Mutating a nanobody against the DinI-like protein of retron Ec67

The nanobody covered a mixed surface on the DinI-like protein of Escherichia coli retron Ec67, where hydrophobic side chains from strands and a helix were bordered by polar and charged residues. All structures here were computed, and every gain or loss in binding was a prediction, not a measurement.

Target sequence: MRIEIMIDKEQKISQSTLDALESELYRNLRPLYPKTVIRIRKGSSNGVELTGLQLDEERKQVMKIMQKVWEDDSWLH

Starting nanobody, numbered sequentially rather than by an antibody scheme: EVQLVESGGGLVQPGRSLTLSCAASGFSVLFTKMGWYRQAPGKQRELVAAIYKRKLEYADSVKGRFTISRDNAKNSIYLQMNSLRPEDTALYYCAAYSDPDSDIPDYWGQGTQVTVSS

Backbone model:
Amino acid sequence: MRIEIMIDKEQKISQSTLDALESELYRNLRPLYPKTVIRIRKGSSNGVELTGLQLDEERKQVMKIMQKVWEDDSWLH
Amino acid sequence: EVQLVESGGGLVQPGRSLTLSCAASGFSVLFTKMGWYRQAPGKQRELVAAIYKRKLEYADSVKGRFTISRDNAKNSIYLQMNSLRPEDTALYYCAAYSDPDSDIPDYWGQGTQVTVSS
Repeated sequence: MRIEIMIDKEQKISQSTLDALESELYRNLRPLYPKTVIRIRKGSSNGVELTGLQLDEERKQVMKIMQKVWEDDSWLH
Repeated sequence: EVQLVESGGGLVQPGRSLTLSCAASGFSVLFTKMGWYRQAPGKQRELVAAIYKRKLEYADSVKGRFTISRDNAKNSIYLQMNSLRPEDTALYYCAAYSDPDSDIPDYWGQGTQVTVSS
């Protein structure tokens, strides 16, 4: 599974925060999807693309995990 | 291209409930501050509710009655409106912010009409 994330530059999120987000996503996804590769970039809009998943249920599960990680500020330390 | 499409408006009696939906395309709602605004005839557009991560904002006039929510799998946000009053009658807009620290949305939908009347 590959996850491509673009974060709008206007959000003004620091690189250290994005690195922590990446690490937390790996921690939560690799137990279920061991070959997960994540790329986070700054750009002109907010976006996410999932590739390498065949089933809609897998896509829904991954989106749910990403939502929990993004919304839970505990990893920002 | 960014698009926001509201639905779910209608005519309802006072005290009833209504759920508004906003489908987004061209960007991910997951990472984006989103909001609901409303505009009654002859009044300025006002914030109703906003959501960013787990942070929720509500206008004082709707606190305890309205709930904003997000469904990232459908790339959509919702407004659950309970205990509706005639003063809630307005055109309701979905909005998106490029800068979550800004009070001014960058993108707007076309609006959906909510009318609360006997």

In CDR1, binder F31 lay among target I5, I7, N46 and W70, L30 rested against target M66 and Q67, and S28 and T32 hydrogen-bonded to target N46. CDR2 met target Q11, W70, E71 and D73, the framework reached Q67 and E71, and CDR3 ran along target E10, Q11 and K12. Each mutant was made from the current lead, initially this design, and compared with it. All mutations were in the binder.

The first mutant combined P100→G, S102→D and I104→T in CDR3, and it ranked lower. Glycine kept little of the proline's contact with target Q11, the new aspartate formed a salt bridge with target K12, and position 104 stayed off the interface. Lost packing and a more flexible loop may have outweighed the new charge pair, although the mutations were not separated.

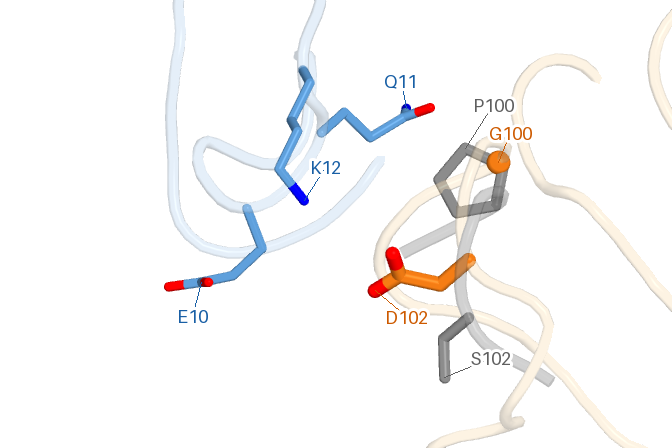
P100→G and S102→D beside target E10, Q11 and K12, with old side chains gray, new ones orange and target residues blue. Only one of the repeated predictions is pictured each time, with dashes for its possible hydrogen bonds; the description keeps to bonds found in a majority of the models.

R54→K in CDR2 left predicted binding about the same. Lysine kept the positive charge and lay against target E71 as arginine had. Neighboring binder K53 lost its salt bridge to target D73 at no evident cost. The starting design remained the current lead.

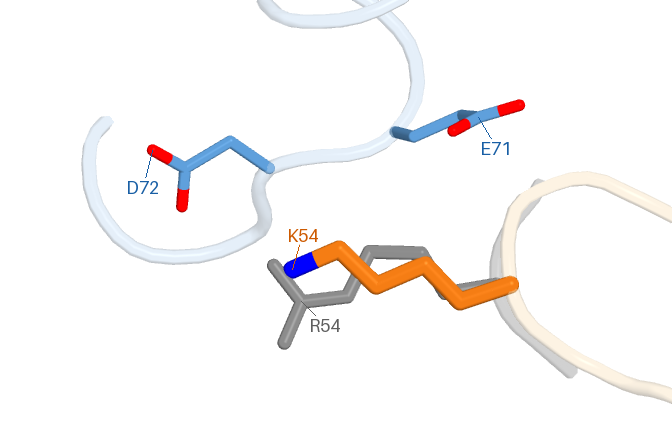
R54→K beside target E71 and D72.

With R54→K and E57→D in CDR2 and D99→N in CDR3, predicted affinity rose slightly, and this mutant became the current lead. Position 54 still met target E71, and 57 had no stable contact. N99 gave up the aspartate's salt bridge to target K12 and only grazed E10. Removing a negative charge near that glutamate may have helped, but a contribution from the other mutations could not be excluded.

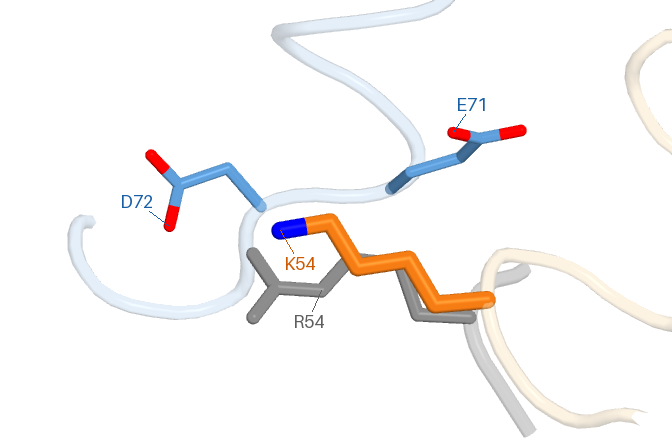
R54→K in the triple mutant, with target E71 and D72.

S28→N, L30→W and T32→S, all in CDR1, made predicted binding much weaker. N28 added a hydrogen bond to the backbone of target V48, and S32 kept the bond to N46. The tryptophan spread across target V48, M63, M66, Q67 and W70, but the backbone bond from position 30 to W70 disappeared, and binder F31 lost target I5, I7 and Q11. The bulky ring may have shifted the whole loop, though it was not tested alone.

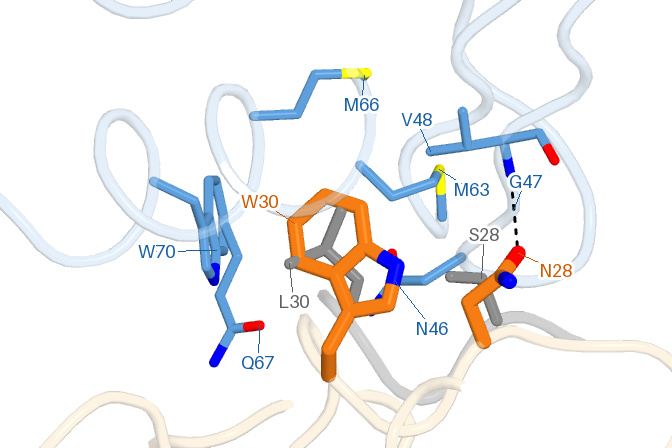
L30→W and S28→N among target N46, V48, M63, M66, Q67 and W70.

The CDR3 mutation N99→H ranked lower. Where asparagine had only brushed target E10, histidine pressed against it and hydrogen-bonded to its backbone, while binder S98 lost its own contact with E10. The larger side chain may have gained its place at its neighbor's expense, but the contacts gave no clear reason for the decline.

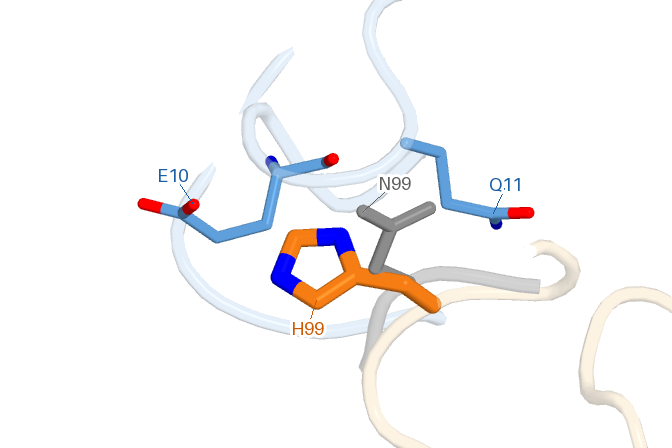
N99→H beside target E10 and Q11.

When CDR1 received S28→Q, L30→V and F31→V, predicted affinity fell sharply. The binder could not be placed reliably on the target, so no new contacts could be assigned. L30 and F31 had supplied much of the hydrophobic contact, and two short, branched valines plausibly could not replace them, although the glutamine may also have contributed.

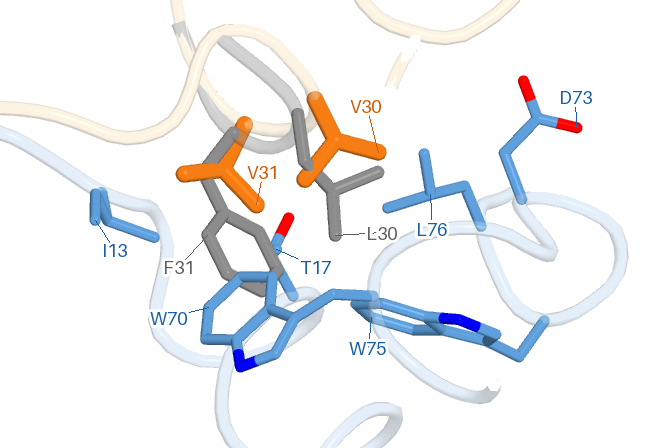
F31→V and L30→V, with the old binder laid onto the new pose, near target I13, T17, W70, D73, W75 and L76.

A mutant carrying F31→Y in CDR1, D57→E in CDR2 and I104→N in CDR3 ranked level with the current lead and was not kept. Tyrosine preserved the phenylalanine's contacts and also reached target V48, suggesting that the site had room for a hydroxyl. Positions 57 and 104 had no lasting contact with the target before or after.

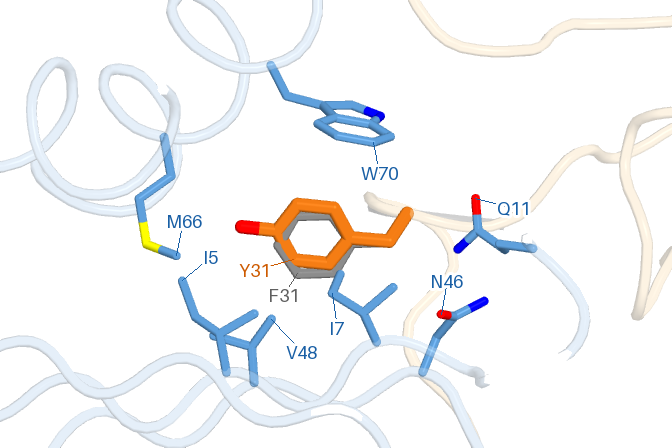
F31→Y among target I5, I7, Q11, N46, V48, M66 and W70.

S98→R in CDR3 made predicted binding much stronger and was carried forward. Serine had touched only target E10. Arginine kept that contact, lay against target D8 in a salt bridge, and hydrogen-bonded to the backbone of target S44. Its length and positive charge appeared well suited to this acidic patch, allowing one side chain to engage two separate stretches of the target chain.

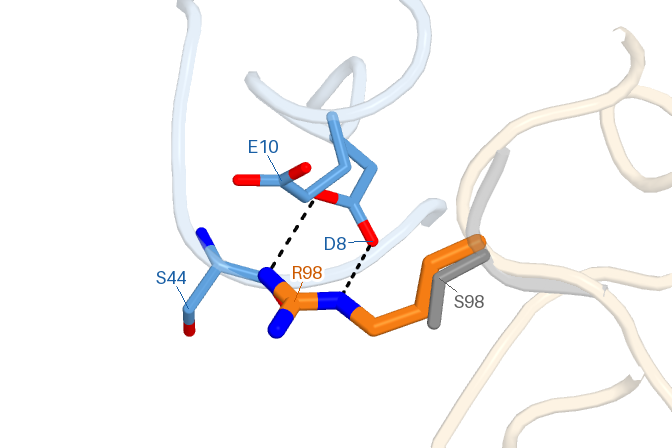
S98→R with target D8, E10 and S44.

S28→L, K54→Y and P100→N, one in each CDR, together ranked far lower. Leucine kept the backbone bond to target N46 and reached V48, tyrosine traded target E71 for a hydrogen bond to D73, and asparagine replaced the proline's packing against target Q11 with a hydrogen bond. Binder L30 lost target M66, and F31 lost I5 and I7. A shifted CDR1, the loss of positive charge near E71 and a looser CDR3 were all possible causes.

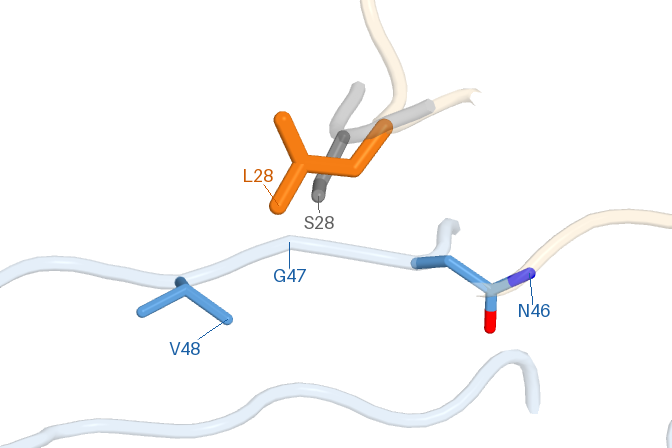
S28→L beside target N46, G47 and V48.

Predicted affinity rose slightly with F27→T in CDR1, and the mutant became the current lead. Both residues made only glancing contact with target N46. Nearby, however, binder S28 now settled against N46 and F31 reached target V48. The benefit was probably indirect, with the smaller side chain letting the loop seat a little better.

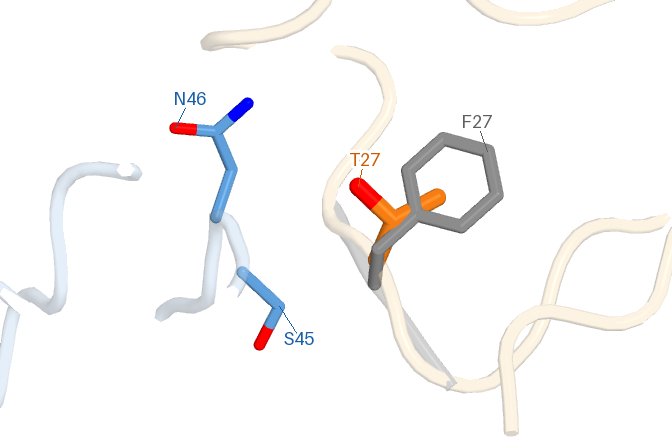
F27→T near target S45 and N46.

At the next CDR1 position, S28→D made no appreciable difference to the ranking and was not adopted. Aspartate retained the backbone bond to target N46, exchanged packing against N46 for packing against V48, and hydrogen-bonded to the V48 backbone. Binder T27 also gained a bond to the backbone of target N46. The cost of stripping water from a carboxylate may have offset these additions.

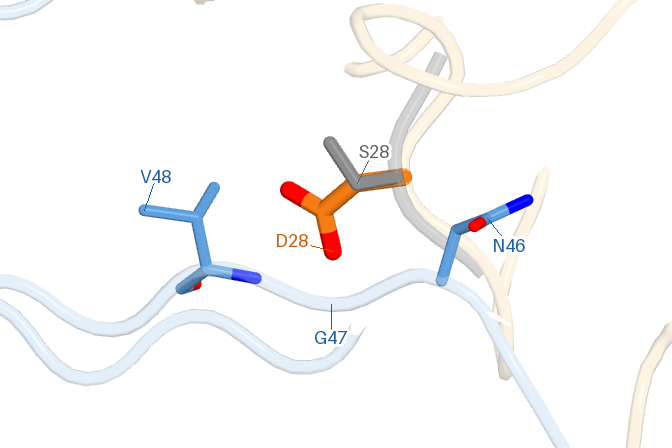
S28→D beside target N46, G47 and V48.

Combining T27→F and T32→S in CDR1 with P100→G in CDR3 gave weaker predicted binding. S32 still bonded to target N46, and G100 made a backbone hydrogen bond to target Q11 in place of the proline's packing. The S28 and F31 contacts that had arrived with T27 disappeared, as did the backbone bond from binder L30 to target W70. This was consistent with undoing the threonine's benefit, perhaps compounded by glycine's flexibility.

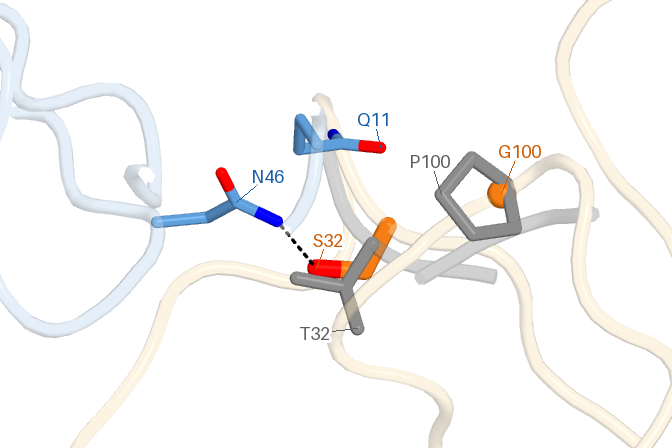
T32→S and P100→G with target Q11 and N46.

T27→F, K54→R and N99→D restored three starting residues, and the mutant ranked lower. R54 touched target E71 and D72, D99 regained its salt bridge to target K12, and binder K53 paired again with target D73. In CDR1, however, S28, L30 and F31 lost packing against target N46, M66 and V48, respectively. The fit of that loop seemed to matter more than these particular salt bridges.

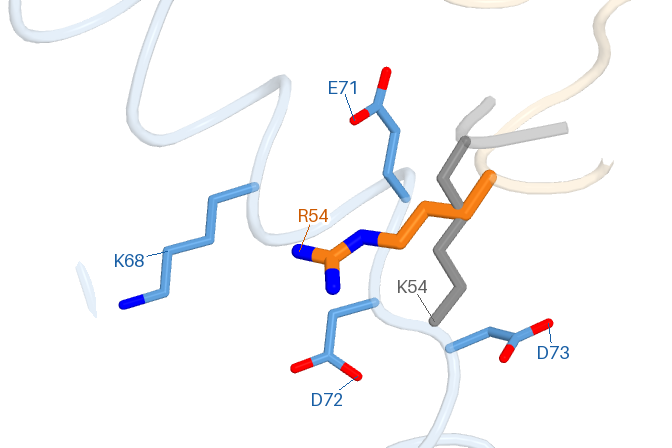
K54→R with target K68, E71, D72 and D73.

With F31→W in CDR1, K53→N in CDR2 and P100→T in CDR3, predicted affinity fell steeply. Tryptophan kept the phenylalanine's partners and added target L21 and M66, but binder S28 lost its backbone bond to target N46, and framework N72 switched its hydrogen bond from target Q67 to the M63 backbone. N53 held target W70 but lost E71, while T100 still met Q11. The larger ring may have pushed the binder out of register, though the lost charge at 53 or the lost proline could also have been responsible.

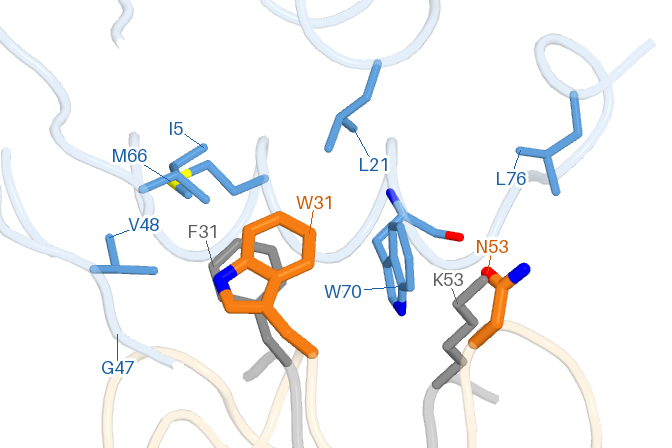
F31→W and K53→N among target I5, L21, V48, M66 and W70.

The CDR3 reversion R98→S weakened predicted binding. Serine still touched target E10 but lost the salt bridge to D8 and the hydrogen bond to the S44 backbone. This supported the arginine's contribution in a second background, now containing T27, and R98 stayed.

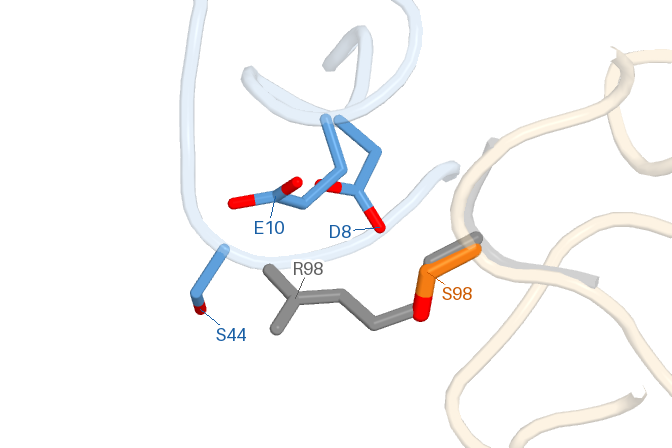
R98→S with target D8, E10 and S44.

R98→K at the same position left predicted affinity essentially unchanged. Lysine reproduced the arginine's contacts with target D8, E10 and S44, including the salt bridge and hydrogen bond. Reach and positive charge therefore seemed to matter more than the guanidinium group itself. The current lead kept arginine.

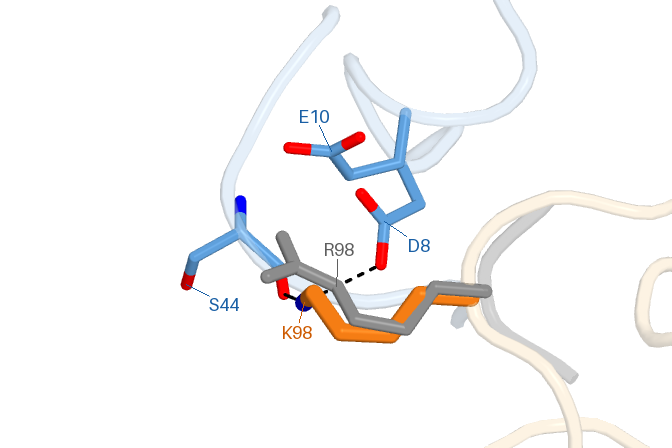
R98→K with target D8, E10 and S44.

F31→I in CDR1 ranked about the same as the current lead and was not taken forward. Isoleucine lost target I5 and I7, kept N46, V48, W70 and the backbone bond to Q11, and added G47. Binder T32 lost its hydrogen bond to target N46, while T27 gained one to that residue's backbone. An aromatic ring was apparently dispensable here, so losing I5 and I7 was unlikely by itself to explain the earlier large drops.

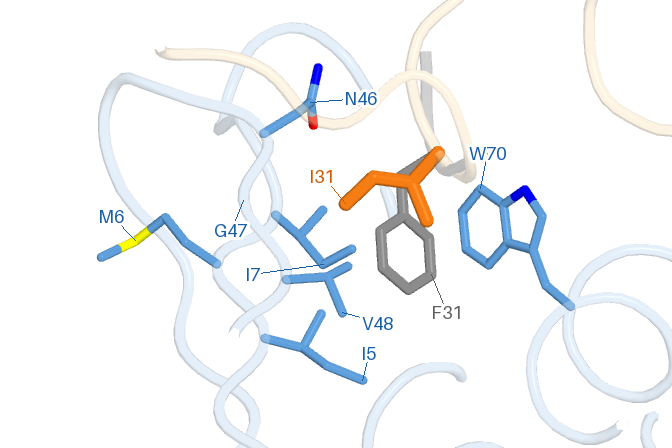
F31→I among target I5, I7, N46, G47, V48 and W70.

The best design overall carried F27→T, R54→K, E57→D, S98→R and D99→N. It ranked far higher than the starting nanobody, and its interface was predicted with confidence.

Final sequence: EVQLVESGGGLVQPGRSLTLSCAASGTSVLFTKMGWYRQAPGKQRELVAAIYKKKLDYADSVKGRFTISRDNAKNSIYLQMNSLRPEDTALYYCAAYRNPDSDIPDYWGQGTQVTVSS

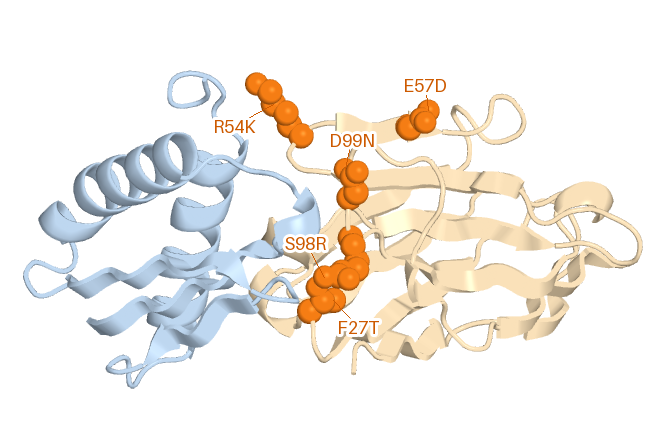
The final complex, with the target pale blue, the binder pale orange and side chains that differ from the start as orange spheres.

Above all, the predictions favored a long, positively charged side chain at binder position 98, either arginine or lysine, reaching target D8, E10 and the S44 backbone. They also favored preserving the hydrophobic center of CDR1, with leucine at 30 against target M66 and Q67, and phenylalanine, tyrosine or isoleucine at 31 against V48 and W70. Serine or aspartate at 28 maintained the backbone bond to target N46, and threonine was slightly preferred to phenylalanine at 27.

Around that center, the highest-ranked designs kept binder K53, K54 and framework R70 by target E71, proline at 100 against target Q11, and asparagine at 99. Binder T32, Y52 and N72 supplied hydrogen bonds, though their individual value was not tested.

The predictions argued against serine at 98 and histidine at 99. Tryptophan at 30 or 31, valines at both, uncharged residues at 53 or 54, and replacements for P100 also deserved caution, although each appeared only in combinations that ranked lower. Extra contacts often brought no predicted gain, particularly when they came with a disturbed fit of CDR1.